# Tuning a nanobody against a clostridial DUF3783 protein

A tyrosine projects from a helix near the C-terminus of the target, a DUF3783 domain-containing protein from Clostridium, and the starting nanobody gathers framework and loop residues around it. All structures and outcomes here are computed, so each verdict on binding describes a predicted interface that has not been tested by experiment.

Target sequence: MDLINEKVILAYGLTGADEEKFNDLLVKQNILPCRVIKKNMGNVTIREVLRDVKKTEGNSELPNEKLLIFSNFADKELYELIDDIRQIKSSDTILAAVTPTSINWTVSYLMHHLIAEREAYKKSK

Starting nanobody: QLQLVESGGGLVQAGGSMRLSCAASRNIAHAPVGWHRQAPGKQRELVAKIFYSWILYADSVKGRFTISRDNTKNTVYLQMNSLKVEDTAVYYCAARAIVNDREYWGQGTQVTVSS

Folding the sequences together gives this model.
């Protein structure tokens, strides 16, 4: 009986050694390769990326960031995976889980929301 | 800046109950949040942790303490029942933001359990 793999990792902006270390972790954890978000996919929704919809727009607005988005992971599994990723981190990669709300957002909207959240956590007034 | 403020501590008799609150200045619904404690002369230890629906307790408090979260108030609670003198400590709230690799700590609240 084949299980449909519902767990998906969406990746944006990982290159070089960071990409290699992340892929090695995924192989060791027996997680399927992640789906890649490209710079010109700002108007694609998270749901569309999860369904591997080939949709590109001529006006990419995605910032130069590193992003990993996790879908359909159990909470404990997600906690442990995030911890493992942080141990091999090489920069300020944004980590987030897909939610019932965010699955309907475009990649651009979600990414700007996450950047704003990161900056709000760091900013002192 | 994410700020965490603990409240609800104080003096309580052994066998009694107390509820601690950890109020966050920012949305923490997506962050792992934990309660830690440090008794005089001891190292800080994890008491309980919550991440979405997943909860972990230290063995010493299982069955007596309950962690919970109210995301509409950006607040995490620790309900402490059947308190023992050994539970006397400063209790700290900590959150680990998943959007960056930073851990944020409150200043702590004193819990004193008298015999």
């Amino acid at each position: 009986m084949d299980l449909i793999n519902e767990k998906v990792i969406l990746a944006y902006g990982l290159t070089g050694a960071d990409e290699e270390k992340f892929n090695d972790l995924l192989v060791k954890q027996n997680i399927l390769p992640c789906r890649v978000i490209k710079k010109n996919m700002g108007n694609v929704t998270i749901r569309e990326v999860l369904r591997d919809v080939k949709k590109t727009e001529g006006n990419s607005e995605l910032p130069n960031e590193k992003l990993l988005i996790f879908s359909n992971f159990a909470d404990k599994e997600l906690y442990e995976l995030i911890d493992d990723i942080r141990q091999i981190k090489s920069s300020d990669t944004i980590l987030a889980a897909v939610t019932p709300t965010s699955i309907n957002w475009t990649v651009s909207y979600l990414m700007h929301h996450l950047i704003a959240e990161r900056e709000a956590y760091k900013k002192s007034k | 800046q994410l700020q965490l403020v603990e409240s609800g501590g104080g003096l309580v008799q052994a066998g009694g109950s107390m509820r601690l609150s950890c109020a966050a200045s920012r949305n923490i619904a997506h962050a792992p949040v934990g309660w830690h404690r440090q008794a005089p002369g001891k190292q800080r230890e994890l008491v309980a942790k919550i991440f979405y629906s997943w909860i972990l307790y230290a063995d010493s408090v299982k069955g007596r303490f309950t962690i919970s979260r109210d995301n509409t108030k950006n607040t995490v609670y620790l309900q402490m029942n059947s308190l023992k003198v050994e539970d006397t400590a400063v209790y700290y709230c900590a959150a680990r933001a998943i959007v960056n690799d930073r851990e944020y700590w409150g200043q702590g609240t004193q819990v004193t359990v008298s015999s």

Numbering runs sequentially along each chain, without an antibody scheme. The tyrosine is target Y121, met by nanobody residues L2, R26, N27, A97, V99 and Y104. The nanobody's CDR2 loop lies against another helix, around target D75 and Y79, while CDR3 also reaches target I82, R86 and the strand residue L95. Each mutant is built on and compared with the template, meaning the best design so far. Mutations are always in the nanobody.

## 1. Y52V

In CDR2, Y52 rests against target D75. Exchanging it for valine makes predicted affinity fall sharply. The mutant has no reliably modelled position on the target, perhaps because a short side chain branched at its β-carbon cannot cover the surface that tyrosine reaches.

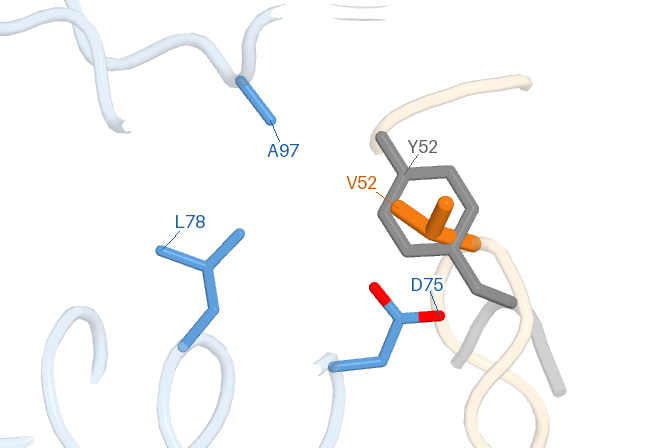
Y52V is shown with the old side chain in gray, the new one in orange, and target D75, L78 and A97 in blue. Each close-up shows one of several predicted models, with close polar atoms joined by dashes; a bond that most other predictions lack is treated as absent in the text.

## 2. N27Y

N27 of CDR1, whose backbone hydrogen bonds to target Y121, becomes tyrosine. This mutant is expected to be a weaker binder, and its placement is uncertain. A backbone bond needs no particular side chain, so the ring may act indirectly by altering the loop's shape.

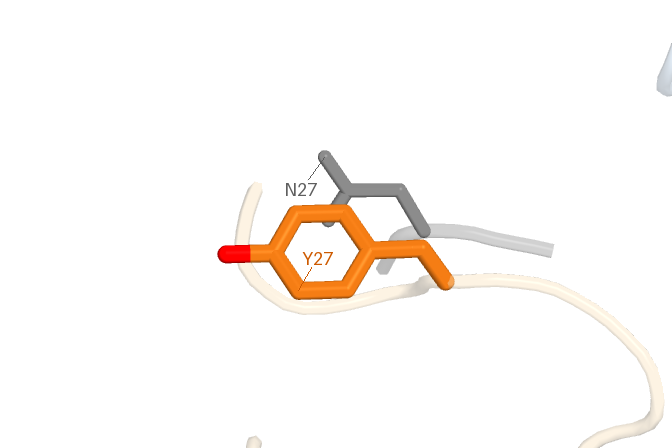
N27Y is shown with no target residue near enough to be drawn.

## 3. N100P + D101N

Two CDR3 neighbours change together: N100, which touches target R118, and D101, which touches target R86. The pair ranks far lower and yields no dependable complex. Proline restricts the backbone, and asparagine removes a negative charge beside a basic patch. Either could be responsible.

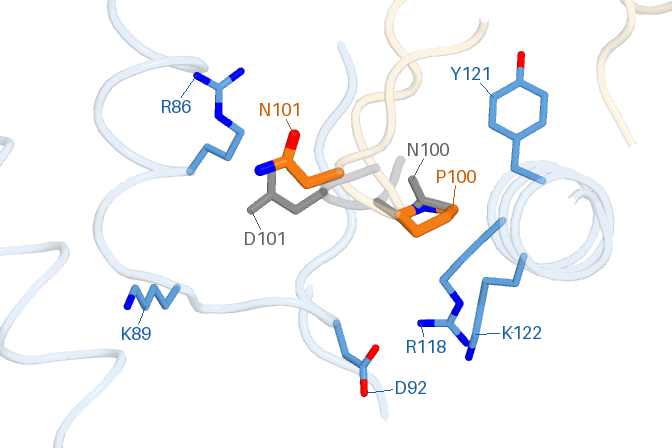
N100P + D101N appears among target R86, K89, R118 and Y121.

## 4. V99T

CDR3 residue V99 nestles against target E117, R118 and Y121, and threonine replaces one of its methyl groups with a hydroxyl. Predicted affinity is essentially unchanged, so the template keeps valine. Of those partners, threonine retains only R118, but its similar size and shape may be enough to preserve the fit.

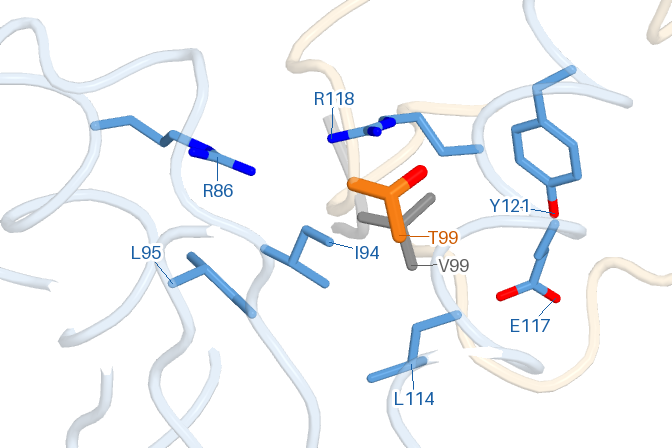
V99T is drawn with target L114, E117, R118 and Y121.

## 5. F51Y

This mutation adds a hydroxyl to F51, the CDR2 ring that lies on target L78 and Y79. The mutant is predicted to bind much more weakly, with no well-defined arrangement on the target. The hydrophobic patch probably offers the hydroxyl too little room or no hydrogen-bond partner.

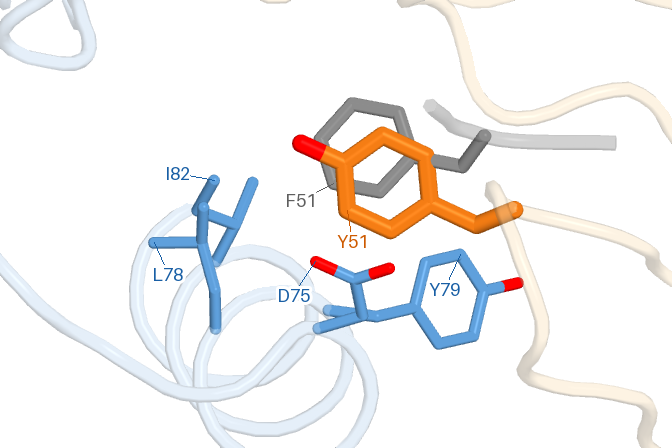
F51Y is seen beside target D75, L78, Y79 and I82.

## 6. Y104F

Framework residue Y104 leans on target Y121, and phenylalanine keeps its ring while removing the hydroxyl. Predicted affinity decreases. The new contacts cannot be assigned with confidence, but the result suggests that the hydroxyl contributes something, plausibly a hydrogen bond, beyond aromatic packing.

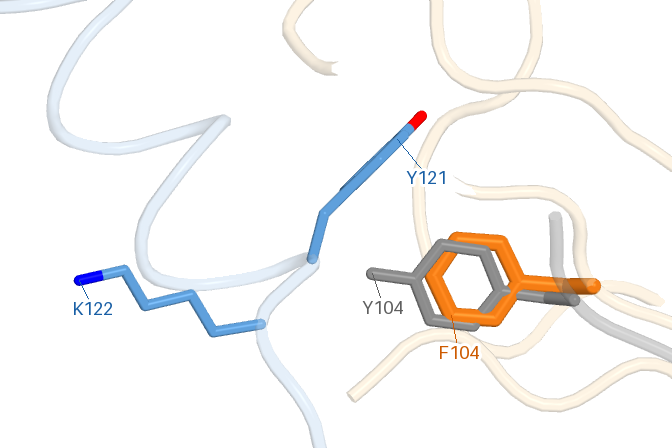
Y104F is shown next to target Y121 and K122.

## 7. W54E

Glutamate replaces W54, a CDR2 tryptophan spread across target D75, K76 and Y79. A much weaker binder is expected, and no convincing complex emerges. The likely costs are the loss of a broad packing surface and the arrival of a negative charge near target D75.

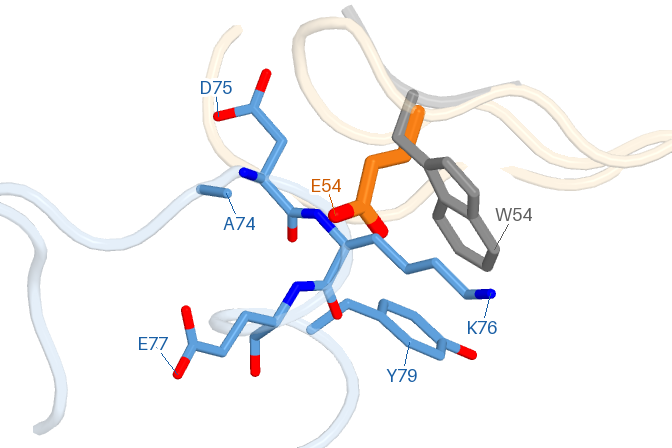
W54E, overlaid on the template's pose, is shown with target D75, K76, E77 and Y79.

## 8. V99E

V99, in contact with target E117, R118 and Y121, now becomes glutamate. Predicted affinity falls steeply and the binding mode is unresolved. Although target R118 could in principle pair with a carboxylate, E117 would repel it, and the longer side chain may simply not fit.

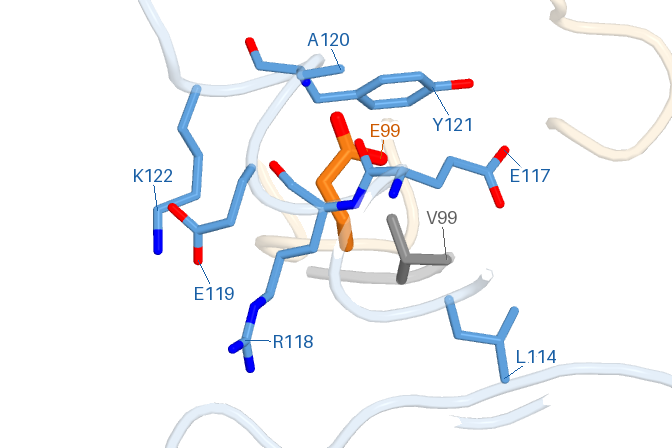
V99E, overlaid on the template's pose, appears with target L114, E117, R118 and Y121.

## 9. I55T

I55 belongs to CDR2 but makes no lasting contact with the target. With threonine here, predicted affinity rises, and I55T joins the template. T55 also stays off the target, while nanobody Q1 gains a contact with target K122. The contacts offer no direct explanation, though a smaller, more polar residue might help CDR2 settle.

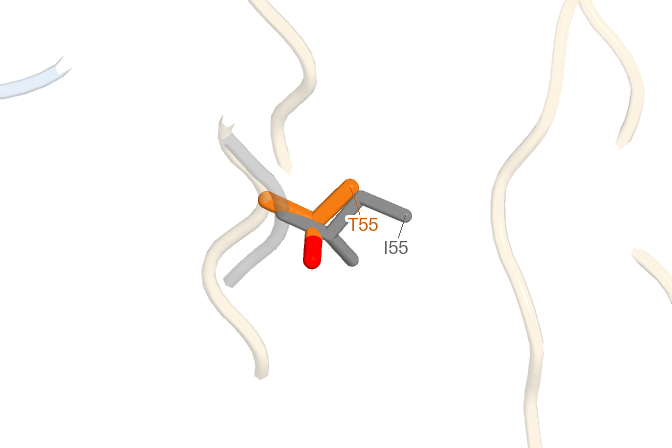
I55T is pictured without target residues, none being close enough to draw.

## 10. I28W + W54Y

CDR1 residue I28, which only grazes target Y121, grows to tryptophan, while W54, on target D75, K76 and Y79, shrinks to tyrosine. The mutant ranks far below the template and cannot be placed reliably. Crowding in CDR1 and reduced coverage by CDR2 are both plausible, and this pair cannot separate them.

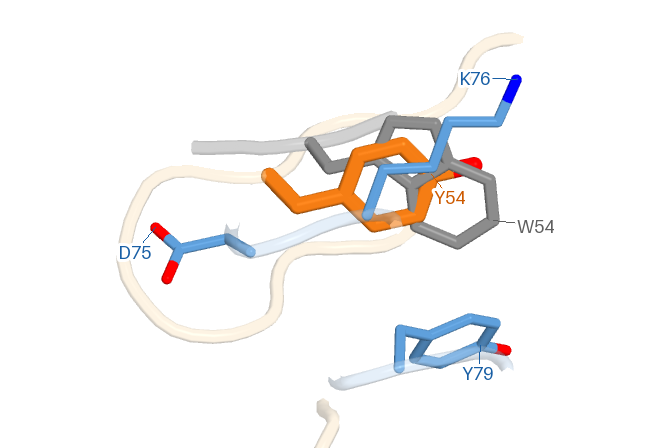
The W54Y mutation is shown against target D75, K76 and Y79.

## 11. F51K

In the current template, F51 contacts target L78, Y79 and I82. Substituting lysine causes a large decrease in predicted affinity and leaves no trustworthy model of the complex. Together with F51Y, this suggests that the patch prefers a wholly nonpolar partner.

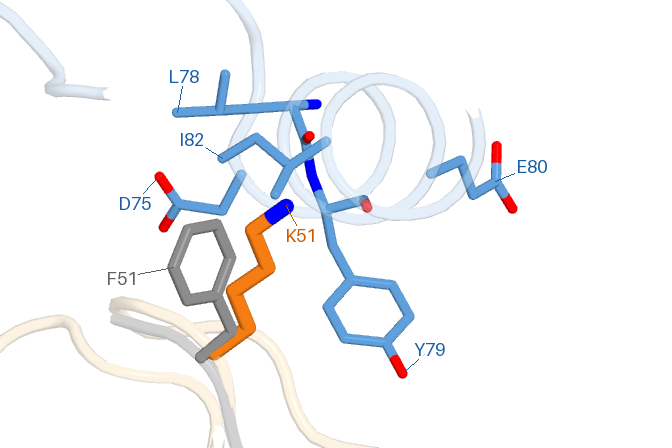
F51K, superposed on the template's pose, is drawn with target L78, Y79 and I82.

## 12. Y52M + A97E

Methionine replaces Y52 beside target D75, and glutamate replaces the nanobody's A97, a CDR3 residue touching target Y121. Much weaker binding is predicted, with the orientation in doubt. A charged group may be hard to fit where alanine sat, but losing the ring at position 52 could matter as well.

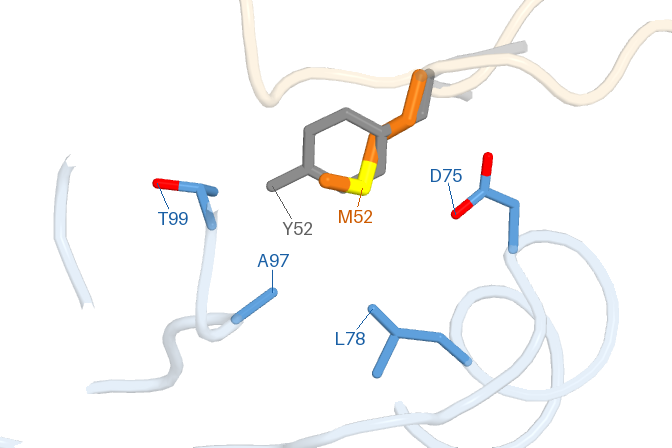
The Y52M mutation appears with target D75, L78, A97 and T99.

## 13. Y52I

Here Y52, the neighbour of target D75, changes alone to isoleucine. The mutant ranks far lower, without a credible bound structure. Isoleucine is larger than valine but shares its β-branch, so their common result points to a shape that this loop position tolerates poorly.

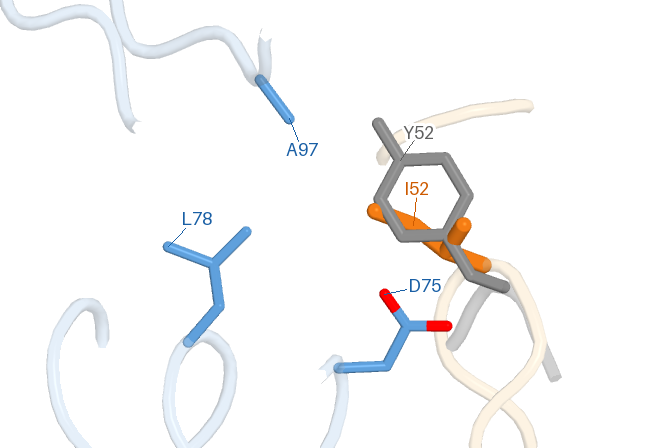
Y52I is viewed alongside target D75, L78 and A97.

## 14. V99Y

Tyrosine takes the place of V99, which in this template sits among target I94, E117 and R118. Predicted affinity decreases greatly, and the new contacts cannot be established. The space between the target's strand and helix is probably too narrow for an aromatic ring.

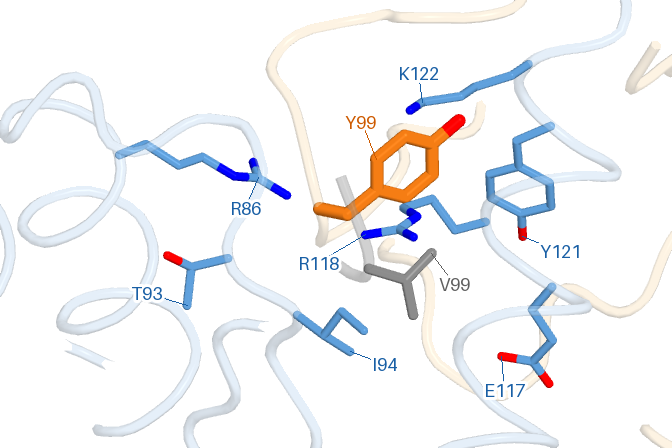
V99Y is shown among target R86, I94, E117, R118 and Y121.

## 15. V99I

Isoleucine extends V99 by a single carbon at the same site, next to target I94, E117 and R118. The mutant is expected to be a far weaker binder and finds no secure placement. Size seems the best explanation: threonine, which matches valine in bulk, is tolerated, whereas every larger replacement tried is not.

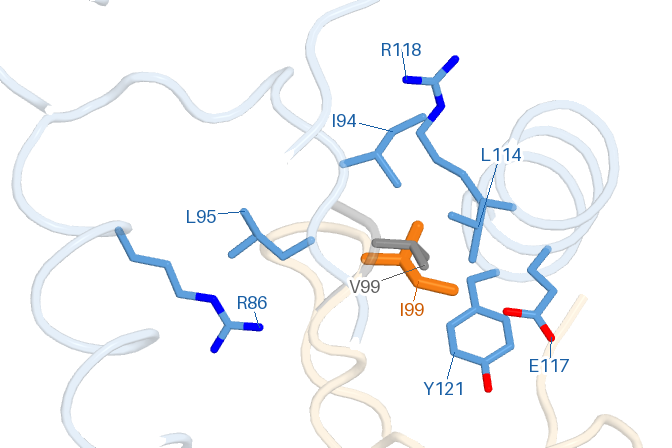
V99I is drawn with target I94, L114, E117 and R118.

## 16. A97P

The nanobody's A97, lying against target Y121, becomes proline. This mutant is predicted to bind more tightly and becomes the template.

P97 keeps the Y121 contact, and its backbone hydrogen bonds to target R86. Nearby, nanobody I98 gains contact with target A96, and V99 with target L114. Nanobody Q1 leaves target K122, and a backbone hydrogen bond between I98 and target L95 is lost. Proline limits backbone rotation and may hold CDR3 in a shape that suits the site.

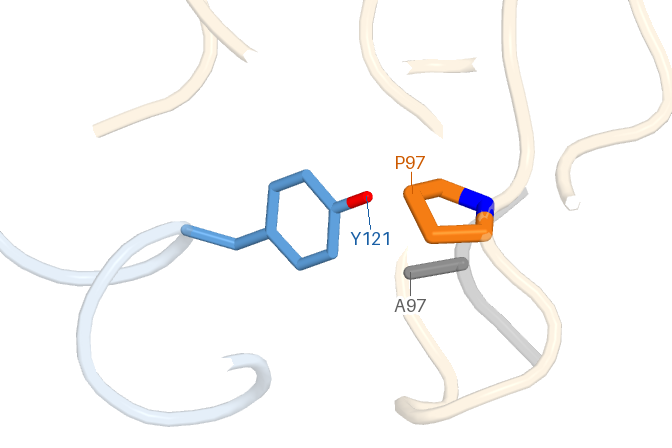
A97P is shown beside target Y121.

## 17. P32A + R102D

P32 in CDR1, which touches target Y79, becomes alanine, and R102 in CDR3, which has no persistent target contact, becomes aspartate. Predicted affinity increases, and both mutations are carried forward.

A32 still meets Y79, while D102 just brushes target K122. Nanobody D101 gains a salt bridge to target K89 and F51 reaches target D75, although I98 loses target A96. The charge reversal may suit this basic region, and alanine may relax CDR1, but neither is tested alone.

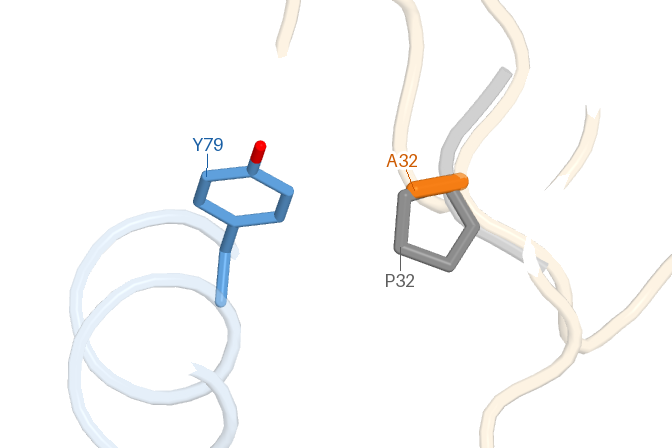
The P32A mutation is pictured with target Y79.

## 18. Y52L + D102G

Leucine replaces Y52 against target D75, and glycine replaces D102 at the edge of target K122. The mutant ranks lower, so the template stands. L52 maintains the D75 contact, whereas G102 has no stable partner. Lost aromatic surface, lost negative charge or a looser CDR3 could each contribute.

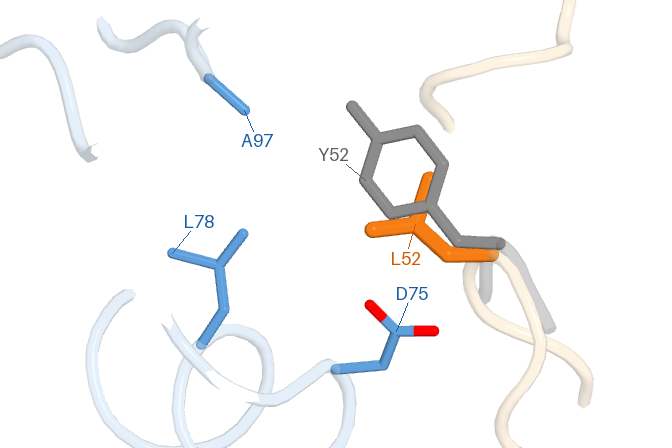
The Y52L mutation is seen with target D75, L78 and A97.

## 19. Y52R + R96L

Y52, on target D75, becomes arginine, while CDR3 residue R96, which lies against the like-charged target R86, becomes leucine. Predicted affinity stays about level, and neither mutation is kept.

R52 forms a salt bridge with D75 and also touches target L78. L96 stays against R86 without the charge conflict, and nanobody I98 regains target A96. These apparent gains may be offset by costs that contacts do not reveal, such as stripping water from charged groups.

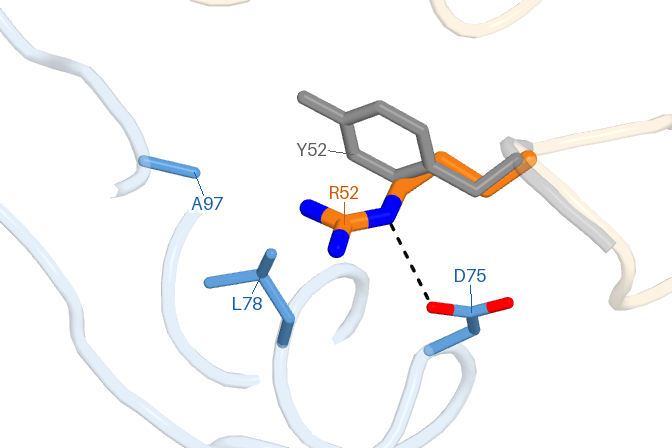
The Y52R mutation is displayed with target D75, L78 and A97.

## The resulting design and what the target favors

The best design is mutant 17, which carries P32A + I55T + A97P + R102D. It ranks far higher than the starting nanobody, and its interface is predicted with confidence.

Final sequence: QLQLVESGGGLVQAGGSMRLSCAASRNIAHAAVGWHRQAPGKQRELVAKIFYSWTLYADSVKGRFTISRDNTKNTVYLQMNSLKVEDTAVYYCAARPIVNDDEYWGQGTQVTVSS

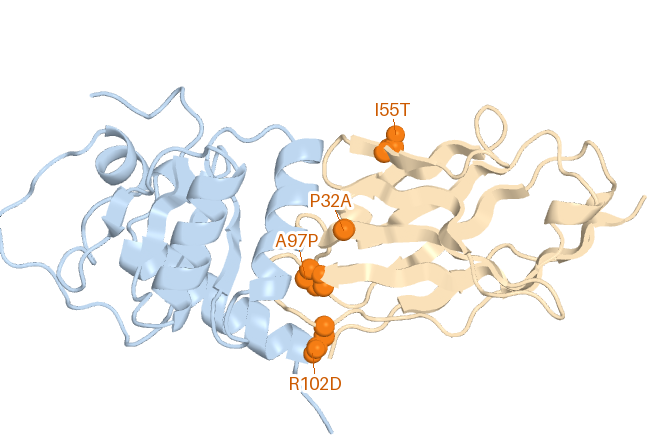
The whole complex is shown with the target in pale blue, the nanobody in pale orange, and the side chains that differ from the start as orange spheres.

At the helix bearing target D75 and Y79, the predictions favor an aromatic CDR2, with nonpolar F51 on target L78 and Y79 and broad W54 beside it. Nanobody K49 and S53 supply hydrogen bonds, though neither is varied. Tyrosine suits position 52, and arginine is acceptable there at least in combination with R96L. Just off the interface, threonine is preferred to isoleucine at position 55.

Around target Y121 and R86, the predictions favor proline at nanobody position 97, a valine-sized residue at 99, and tyrosine at 104, whose hydroxyl bonds to the backbone of Y121 in the final model. The unvaried I98 provides hydrophobic contact with target I82 and L95. An acidic stretch of CDR3 appears to complement the nearby basic residues, with D101 bridging to target R86 and K89. D102 is favored together with A32.

The changes to avoid, according to the predictions, are polar or charged groups at 51, valine or isoleucine at 52, glutamate at 54, anything larger than valine at 99, tyrosine at 27, loss of the hydroxyl at 104, and the N100P + D101N pair. Even conservative mutations such as F51Y and V99I carry large predicted costs against this target.